The target was a DUF4351 domain-containing protein from Actinomycetes.

Target sequence: MSTVPPKYTGPFLGKAFREGFKEGFKEGFKKGQARALVAFLEARGLEVSERVRERITGCDDLDLLARWIRRAVTVESSEQLFG

Starting minibinder sequence: MSAREILRRAAERLDEPRIDPRDPIAPIYAELKEEALRVIEALEREAERADEPAVRALLVFALVFVDDFLESFRRNARWYRRRRRRARRRGLLR

This is the structural model for those sequences.
């Protein structure tokens, strides 16, 4: 059996499944955003340290990620994304 | 086509999924869509202030962002529906 949310609880698809879907969707979306942002920085010739990558990937605030995307266009180092 | 028009069309693509309002996914998608719209709006504001090379970068990111967002939704929706179908076959009609 593949990894699944806690059993189908009532009514049947349950609150737990709905929340698991939401979290899985958000995690996939955030990972894609982080990869794209890192790829953009590298295409500009900037190094992306493990610390920077982890901070981008770990961010739960989409408004903050949007600000970092805006700044990625002009920063002179990847650390400058954070202000 | 202008940067504003390209970004507006990208945002309009977020309405492409047709979701039954009674589906538990519907309110989740609505919430995630609002977050995606805020990202696109931020990119638009920066594009209005940016030099030509930066405008091009912002537009590419917005288009890739929308593509990835929709692909992620479709993948998760497919997983959910397969999961539901398997549960029905295993337990509901036996």
């Amino acid at each position: 059996m593949s990894t699944v949310p806690p059993k189908y609880t009532g009514p049947f698809l349950g609150k737990a499944f709905r929340e698991g879907f939401k979290e899985g969707f958000k995690e996939g979306f955030k990972k894609g955003q982080a990869r794209a942002l890192v790829a953009f920085l590298e295409a500009r010739g900037l190094e992306v340290s493990e610390r920077v990558r982890e901070r981008i990937t770990g961010c739960d605030d989409l408004d903050l990620l949007a600000r970092w995307i805006r700044r990625a266009v002009t920063v002179e180092s990847s650390e400058q994304l954070f202000g | 086509m202008s940067a504003r028009e390209i970004l507006r069309r990208a945002a309009e693509r977020l309405d492409e999924p047709r979701i039954d309002p009674r589906d538990p996914i519907a309110p989740i998608y609505a919430e995630l869509k609002e977050e995606a719209l805020r990202v696109i709006e931020a990119l638009e504001r920066e594009a209005e202030r940016a030099d030509e090379p930066a405008v091009r970068a912002l537009l590419v990111f917005a288009l890739v962002f929308v593509d990835d967002f929709l692909e992620s939704f479709r993948r998760n929706a497919r997983w959910y529906r397969r999961r539901r179908r398997r549960a029905r076959r295993r337990g509901l009609l036996r």

All structures and binding outcomes described here were predicted by computation, and none was measured.

## Design 1: F69K

In the starting binder, F69 on helix 3 lay against target F25. Swapping it for lysine was predicted to weaken binding. No reliable complex emerged, so new contacts could not be assigned, but a charged, flexible side chain was probably a poor partner for the target's nonpolar ring.

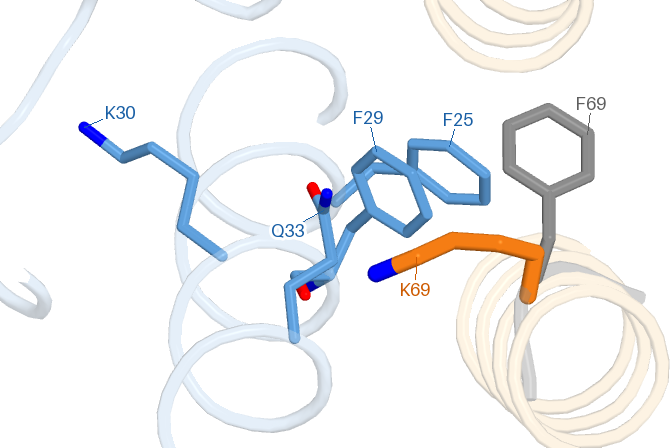
F69K is overlaid on the earlier pose near target F25, F29, K30 and Q33, with the old side chain gray, the new one orange and target residues blue. In every panel, a dashed line is a polar contact in that particular model; the text counts only contacts that most of the models share.

## Design 2: P24I+E31Q+F65Y

The binder's loop residue P24 grazed target R18, E31 on helix 2 formed a salt bridge with target K22, and F65 on helix 3 rested against target F29 and Q33. The calculation disfavored the combined swaps and left the pose uncertain. Losing a charge or burying a hydroxyl might have contributed, but neither effect was isolated.

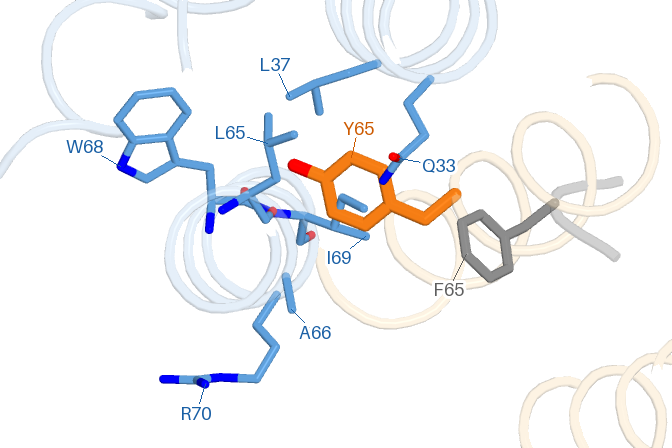
F65Y is superimposed on the earlier pose beside target residues including Q33, L37 and I69.

## Design 3: E31N

Binder E31, the salt-bridge partner of target K22, was next changed alone. Asparagine was expected to reduce affinity relative to the start. The binder could not be placed with confidence, plausibly because a shorter, neutral amide could not replace glutamate's attraction to lysine.

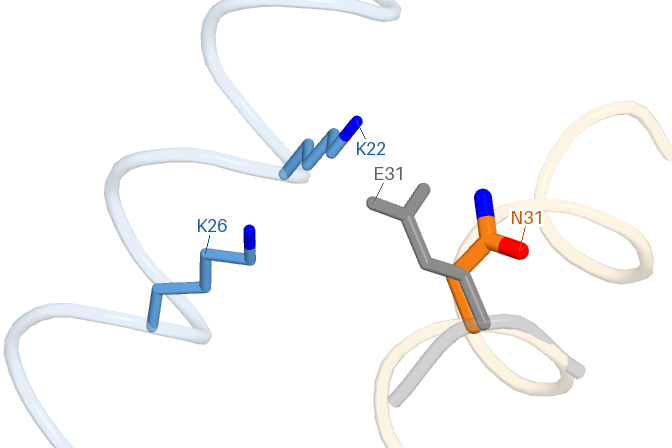
E31N is laid onto the earlier pose with target K22 and K26.

## Design 4: I28Y

Tyrosine replaced I28 on binder helix 2, which nestled against target R18, F21 and K22. The swap was predicted to diminish binding, and the start remained the best design so far. No trustworthy pose resulted; the larger ring may have crowded a site that suited a compact aliphatic group.

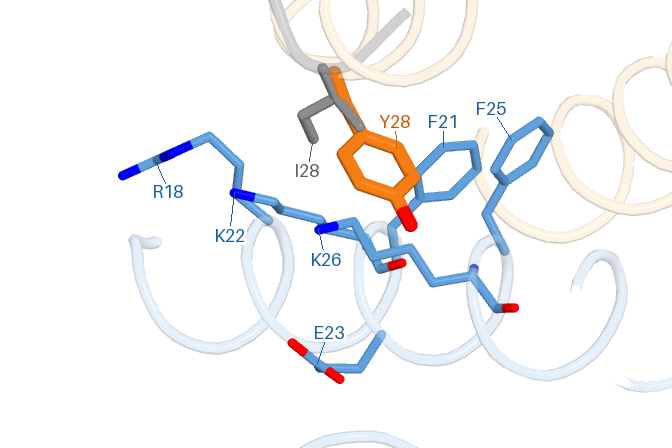
I28Y is overlaid on the earlier pose among target residues including R18, F21 and K22.

## Design 5: A42G+F61L+F69W

A42 on binder helix 2 only brushed target A66. On helix 3, F61 contacted target A36, L37 and I69, while F69 met target F25. Together the swaps were predicted to strengthen binding, and all were carried forward.

The pose shifted. G42 made no consistent contact, L61 lay against target F40 and I69, and W69 spanned target F25 and F29. Binder L43 reached target R70, and binder D68 met target G32 and hydrogen-bonded to Q33. Meanwhile, binder E35 lost its salt bridge to target K26, and binder A54 drew away from target V73. Tryptophan's broader ring may have covered the target's phenylalanines better, although no single swap could be credited.

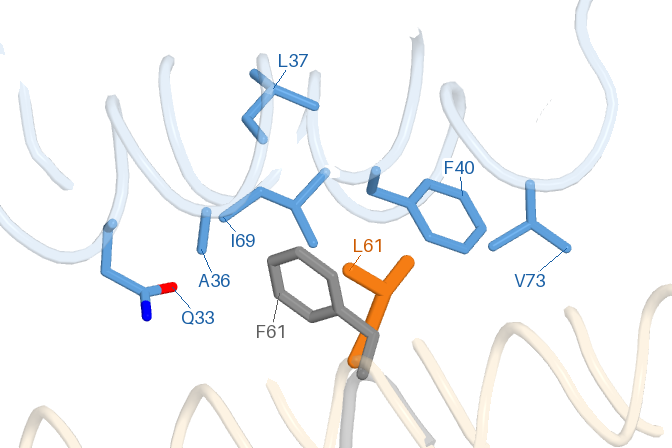
F61L is shown with target Q33, A36, L37, F40, I69 and V73.

## Design 6: N76L

N76 on binder helix 3 touched target F21. Leucine in its place was expected to hurt binding compared with design 5. With no dependable pose, contacts could not explain the result, but an aromatic neighbor evidently did not guarantee a gain from added hydrophobicity.

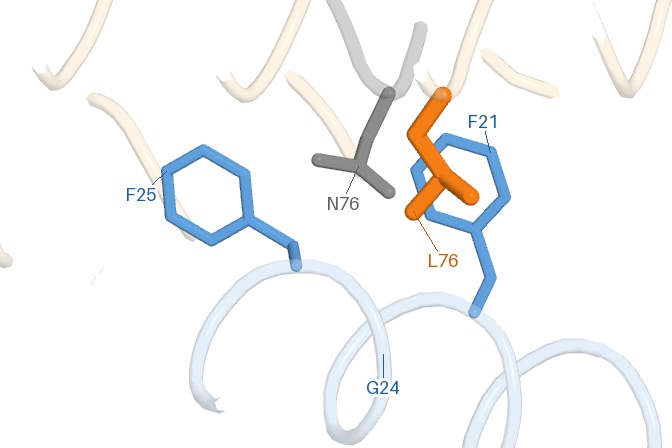
N76L appears beside target F21, G24 and F25.

## Design 7: N76T

The same binder asparagine, adjoining target F21, was swapped for threonine. This was expected to enhance affinity, and the variant became the best design so far. T76 contacted target F21 and F25 and hydrogen-bonded to the F25 backbone, while binder F65 lost contact with target Q33. Threonine probably fitted because it combined small size, a methyl group for packing and a hydroxyl that leucine lacked.

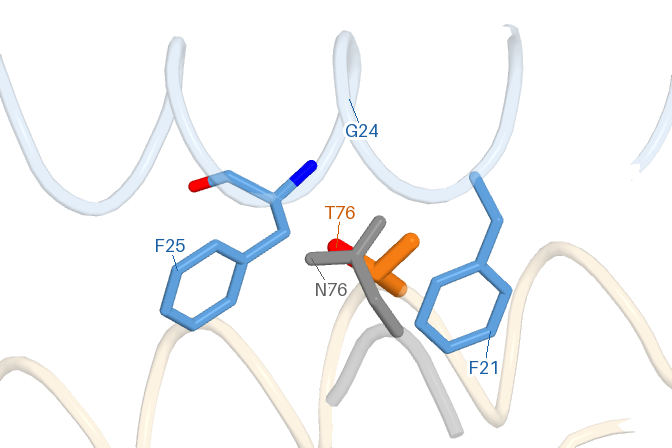
N76T is shown with target F21, G24 and F25.

## Design 8: E31A+A54V+R83Q

Binder E31 paired with target K22; on helix 3, A54 skimmed target V73 and R83 leaned on target F12. These swaps were strongly disfavored by the calculation.

In a shifted pose, A31 had no steady partner, V54 still only skimmed V73, and Q83 met target F17. Binder V64 gained contact with target A36, and binder D68 traded its hydrogen bond to target Q33 for a salt bridge with target R35. Binder L43 and A57 parted from target R70 and V73, respectively. Removing the E31 salt bridge was a plausible contributor, consistent with design 3.

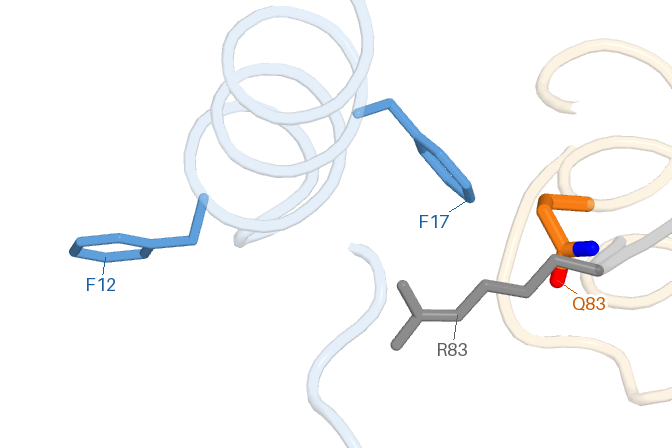
R83Q appears with target F12 and F17.

## Design 9: T76M+A77M+R83E

Binder T76 touched target F21 and F25 and hydrogen-bonded to the latter's backbone, neighboring A77 touched F21, and R83 touched target F12. The combination was predicted to weaken binding.

M76 spread across target P5, F21, G24 and F25 without the hydrogen bond, while M77 and E83 kept their predecessors' partners. Binder F65 regained target Q33, and binder W79 reached target F17. The extra packing apparently failed to offset some other cost, perhaps the missing hydroxyl or the reversed charge.

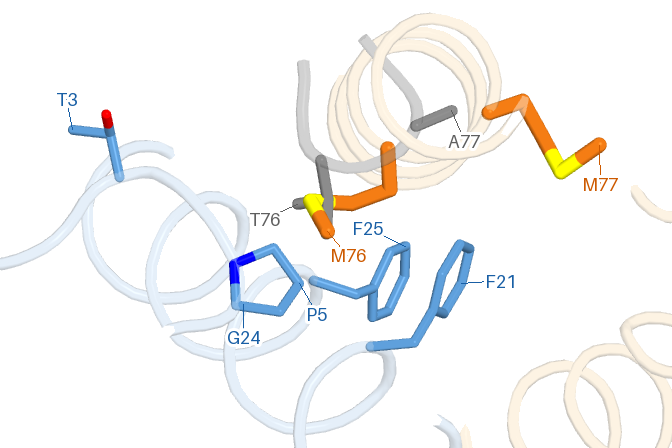
T76M+A77M is shown with target T3, P5, F21, G24 and F25.

## Design 10: P24M+I25W+S72M

In design 7, binder P24 contacted target L13, and I25 on helix 2 contacted target F21. S72 on helix 3 sat against target F25 and F29, hydrogen-bonding to their backbone. Enlarging all three was expected to reduce affinity sharply. No credible pose was found. Methionine could not reproduce serine's hydrogen bonds, and added bulk at any of these positions may have held the chains apart.

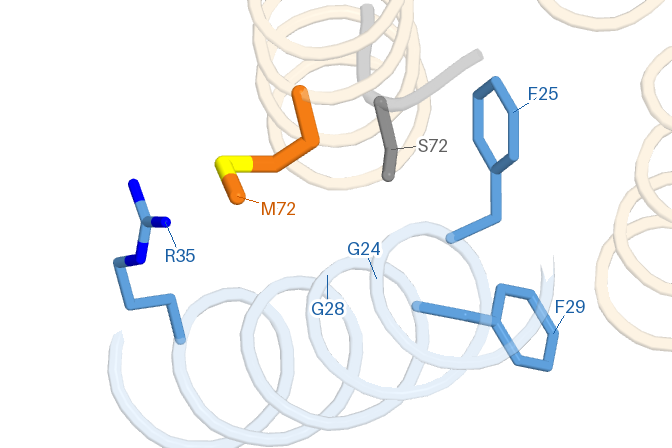
S72M appears among target G24, F25, G28, F29 and R35.

## Design 11: I28R+L61Q+A77K

Binder I28 lay against target F17, R18, F21 and K22, L61 against target F40 and I69, and A77 against target F21. The swaps were predicted to diminish binding greatly, and the complex was left unresolved. Each put a polar or charged group against nonpolar surface, probably a costly burial, and the new arginine may also have repelled target R18 and K22.

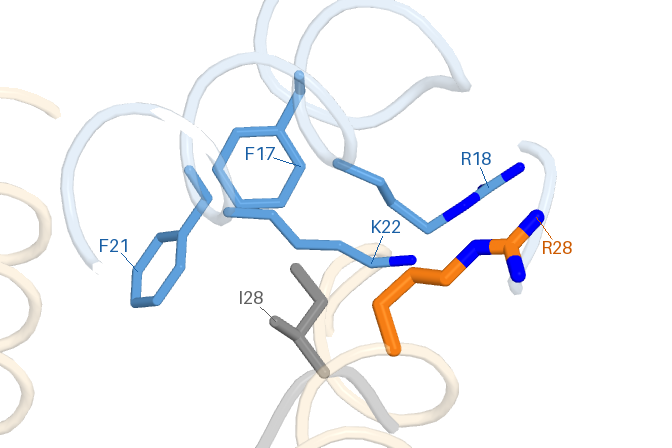
I28R is superimposed on the earlier pose with target F17, R18, F21 and K22.

## Design 12: Y80L

Y80 on binder helix 3 rested on target F17 and F21. Leucine there was expected to hurt binding considerably. L80 kept the same partners, although distant binder A57 lost target V73. The contacts alone did not explain so large a penalty; a broad, flat ring may have matched the phenylalanines better than a branched chain did.

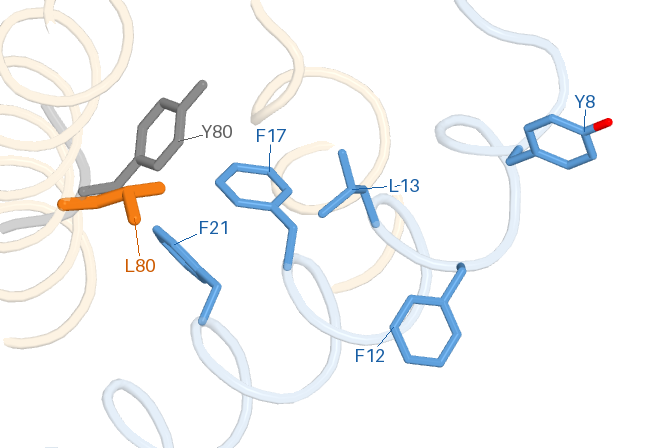
Y80L is shown with target Y8, F12, L13, F17 and F21.

## Design 13: R84D

R84, late in binder helix 3, had no persistent target contact in the best design so far. Aspartate was disfavored by the calculation. D84 touched target Y8, while binder L43 lost target R70. The cause was unclear, though reversing a charge could have had effects beyond immediate neighbors.

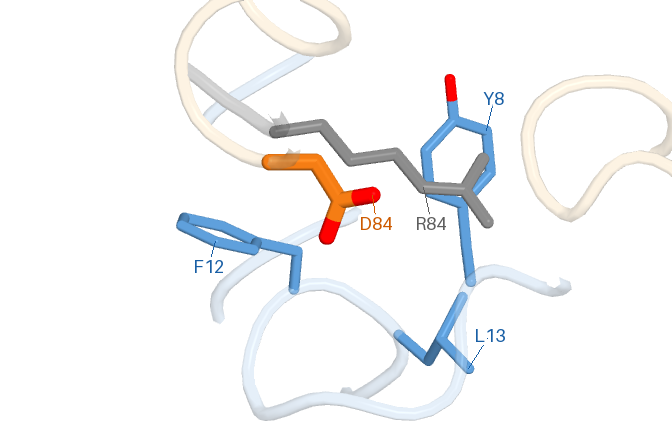
R84D appears near target Y8, F12 and L13.

## Design 14: L32A

L32 on binder helix 2 pressed against target F25. Trimming it to alanine was predicted to weaken binding severely. No reliable arrangement emerged, and the likely reason was that a lone methyl group left a gap beside the target's ring.

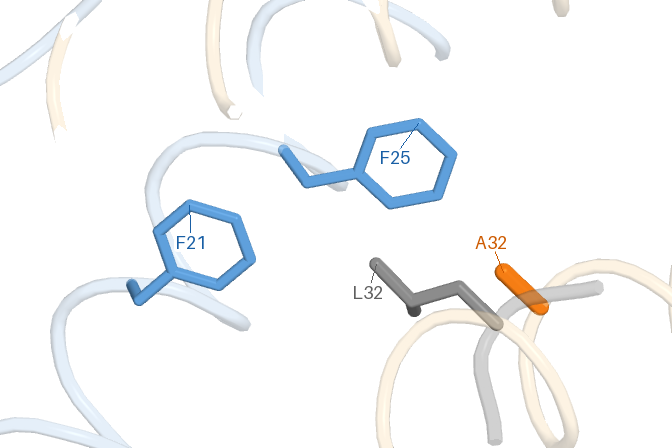
L32A is shown beside target F21 and F25.

## Design 15: R83K

Lysine replaced binder R83, which lay on target F12. Predicted binding was essentially unchanged, so design 7 was retained. K83 kept the contact, suggesting that either long, positively charged side chain could serve there.

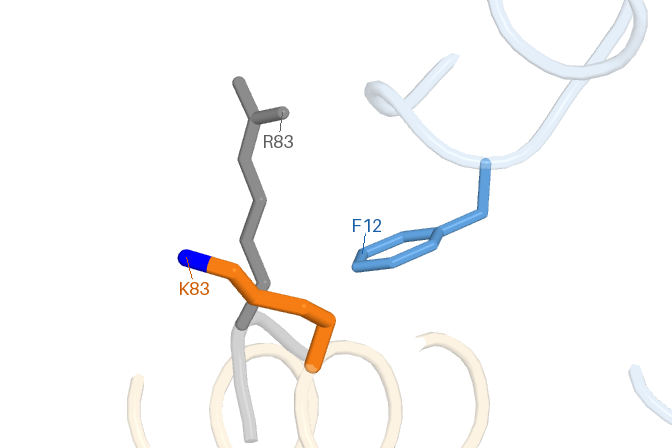
R83K appears next to target F12.

## Design 16: L61F

Binder L61, in contact with target F40 and I69, was returned to the starting phenylalanine. This swap was predicted to boost binding substantially and was kept.

F61 touched target A36 as well as F40 and I69, and the pose shifted. Binder V39 and L43 settled against target I69, and binder E31 added packing against target K22. Binder L43 left target R70, binder A57 left target V73, and binder D68 lost its hydrogen bond to target Q33. The larger ring probably filled this hydrophobic site more completely, suggesting that design 5 had been favored despite F61L.

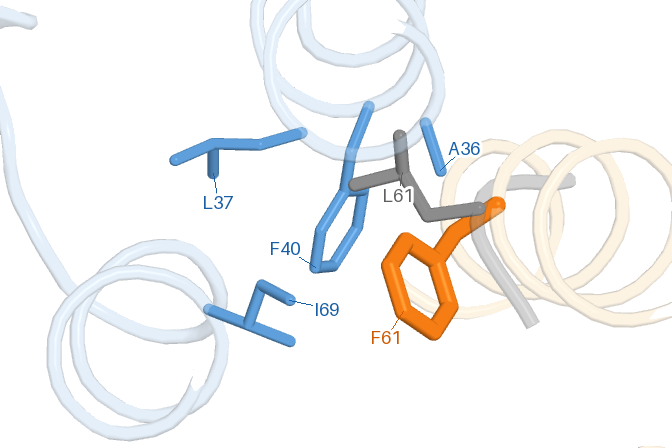
L61F is shown with target A36, L37, F40 and I69, with the old binder laid onto the new pose.

## What the target wanted from a binder

Design 16 was the best overall. It carried A42G+F69W+N76T and was predicted to bind far more strongly than the start.

Final sequence: MSAREILRRAAERLDEPRIDPRDPIAPIYAELKEEALRVIEGLEREAERADEPAVRALLVFALVFVDDWLESFRRTARWYRRRRRRARRRGLLR

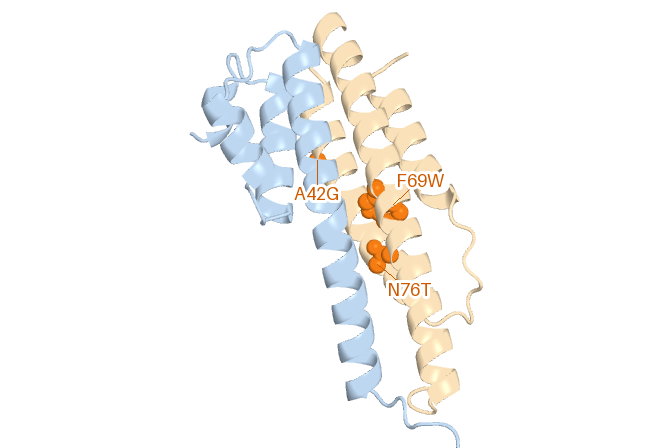
The whole final complex shows the target in pale blue, the binder in pale orange and side chains differing from the start as orange spheres.

The predictions favored close nonpolar coverage of target F17, F21, F25 and F29. On the binder, this meant aliphatic I28 and L32 and aromatic residues at 69 and 80, supported by I25, F65 and F73. W69 was never tested apart from G42, so its advantage over phenylalanine remained uncertain. A second patch, target A36, F40 and I69, favored phenylalanine over leucine at binder position 61.

The favored polar features were binder E31 opposite target K22 and compact, hydroxyl-bearing side chains at binder position 76 and, less certainly, 72. In the final pose, S72 hydrogen-bonded to the backbone of target F29, whereas T76 retained only its packing against target F21. Binder D68 paired with target R35 but was never varied.

The calculations argued against burying charge beside the target's phenylalanines, neutralizing binder E31, shrinking L32 or Y80, enlarging I28 or residue 76, and making position 84 acidic.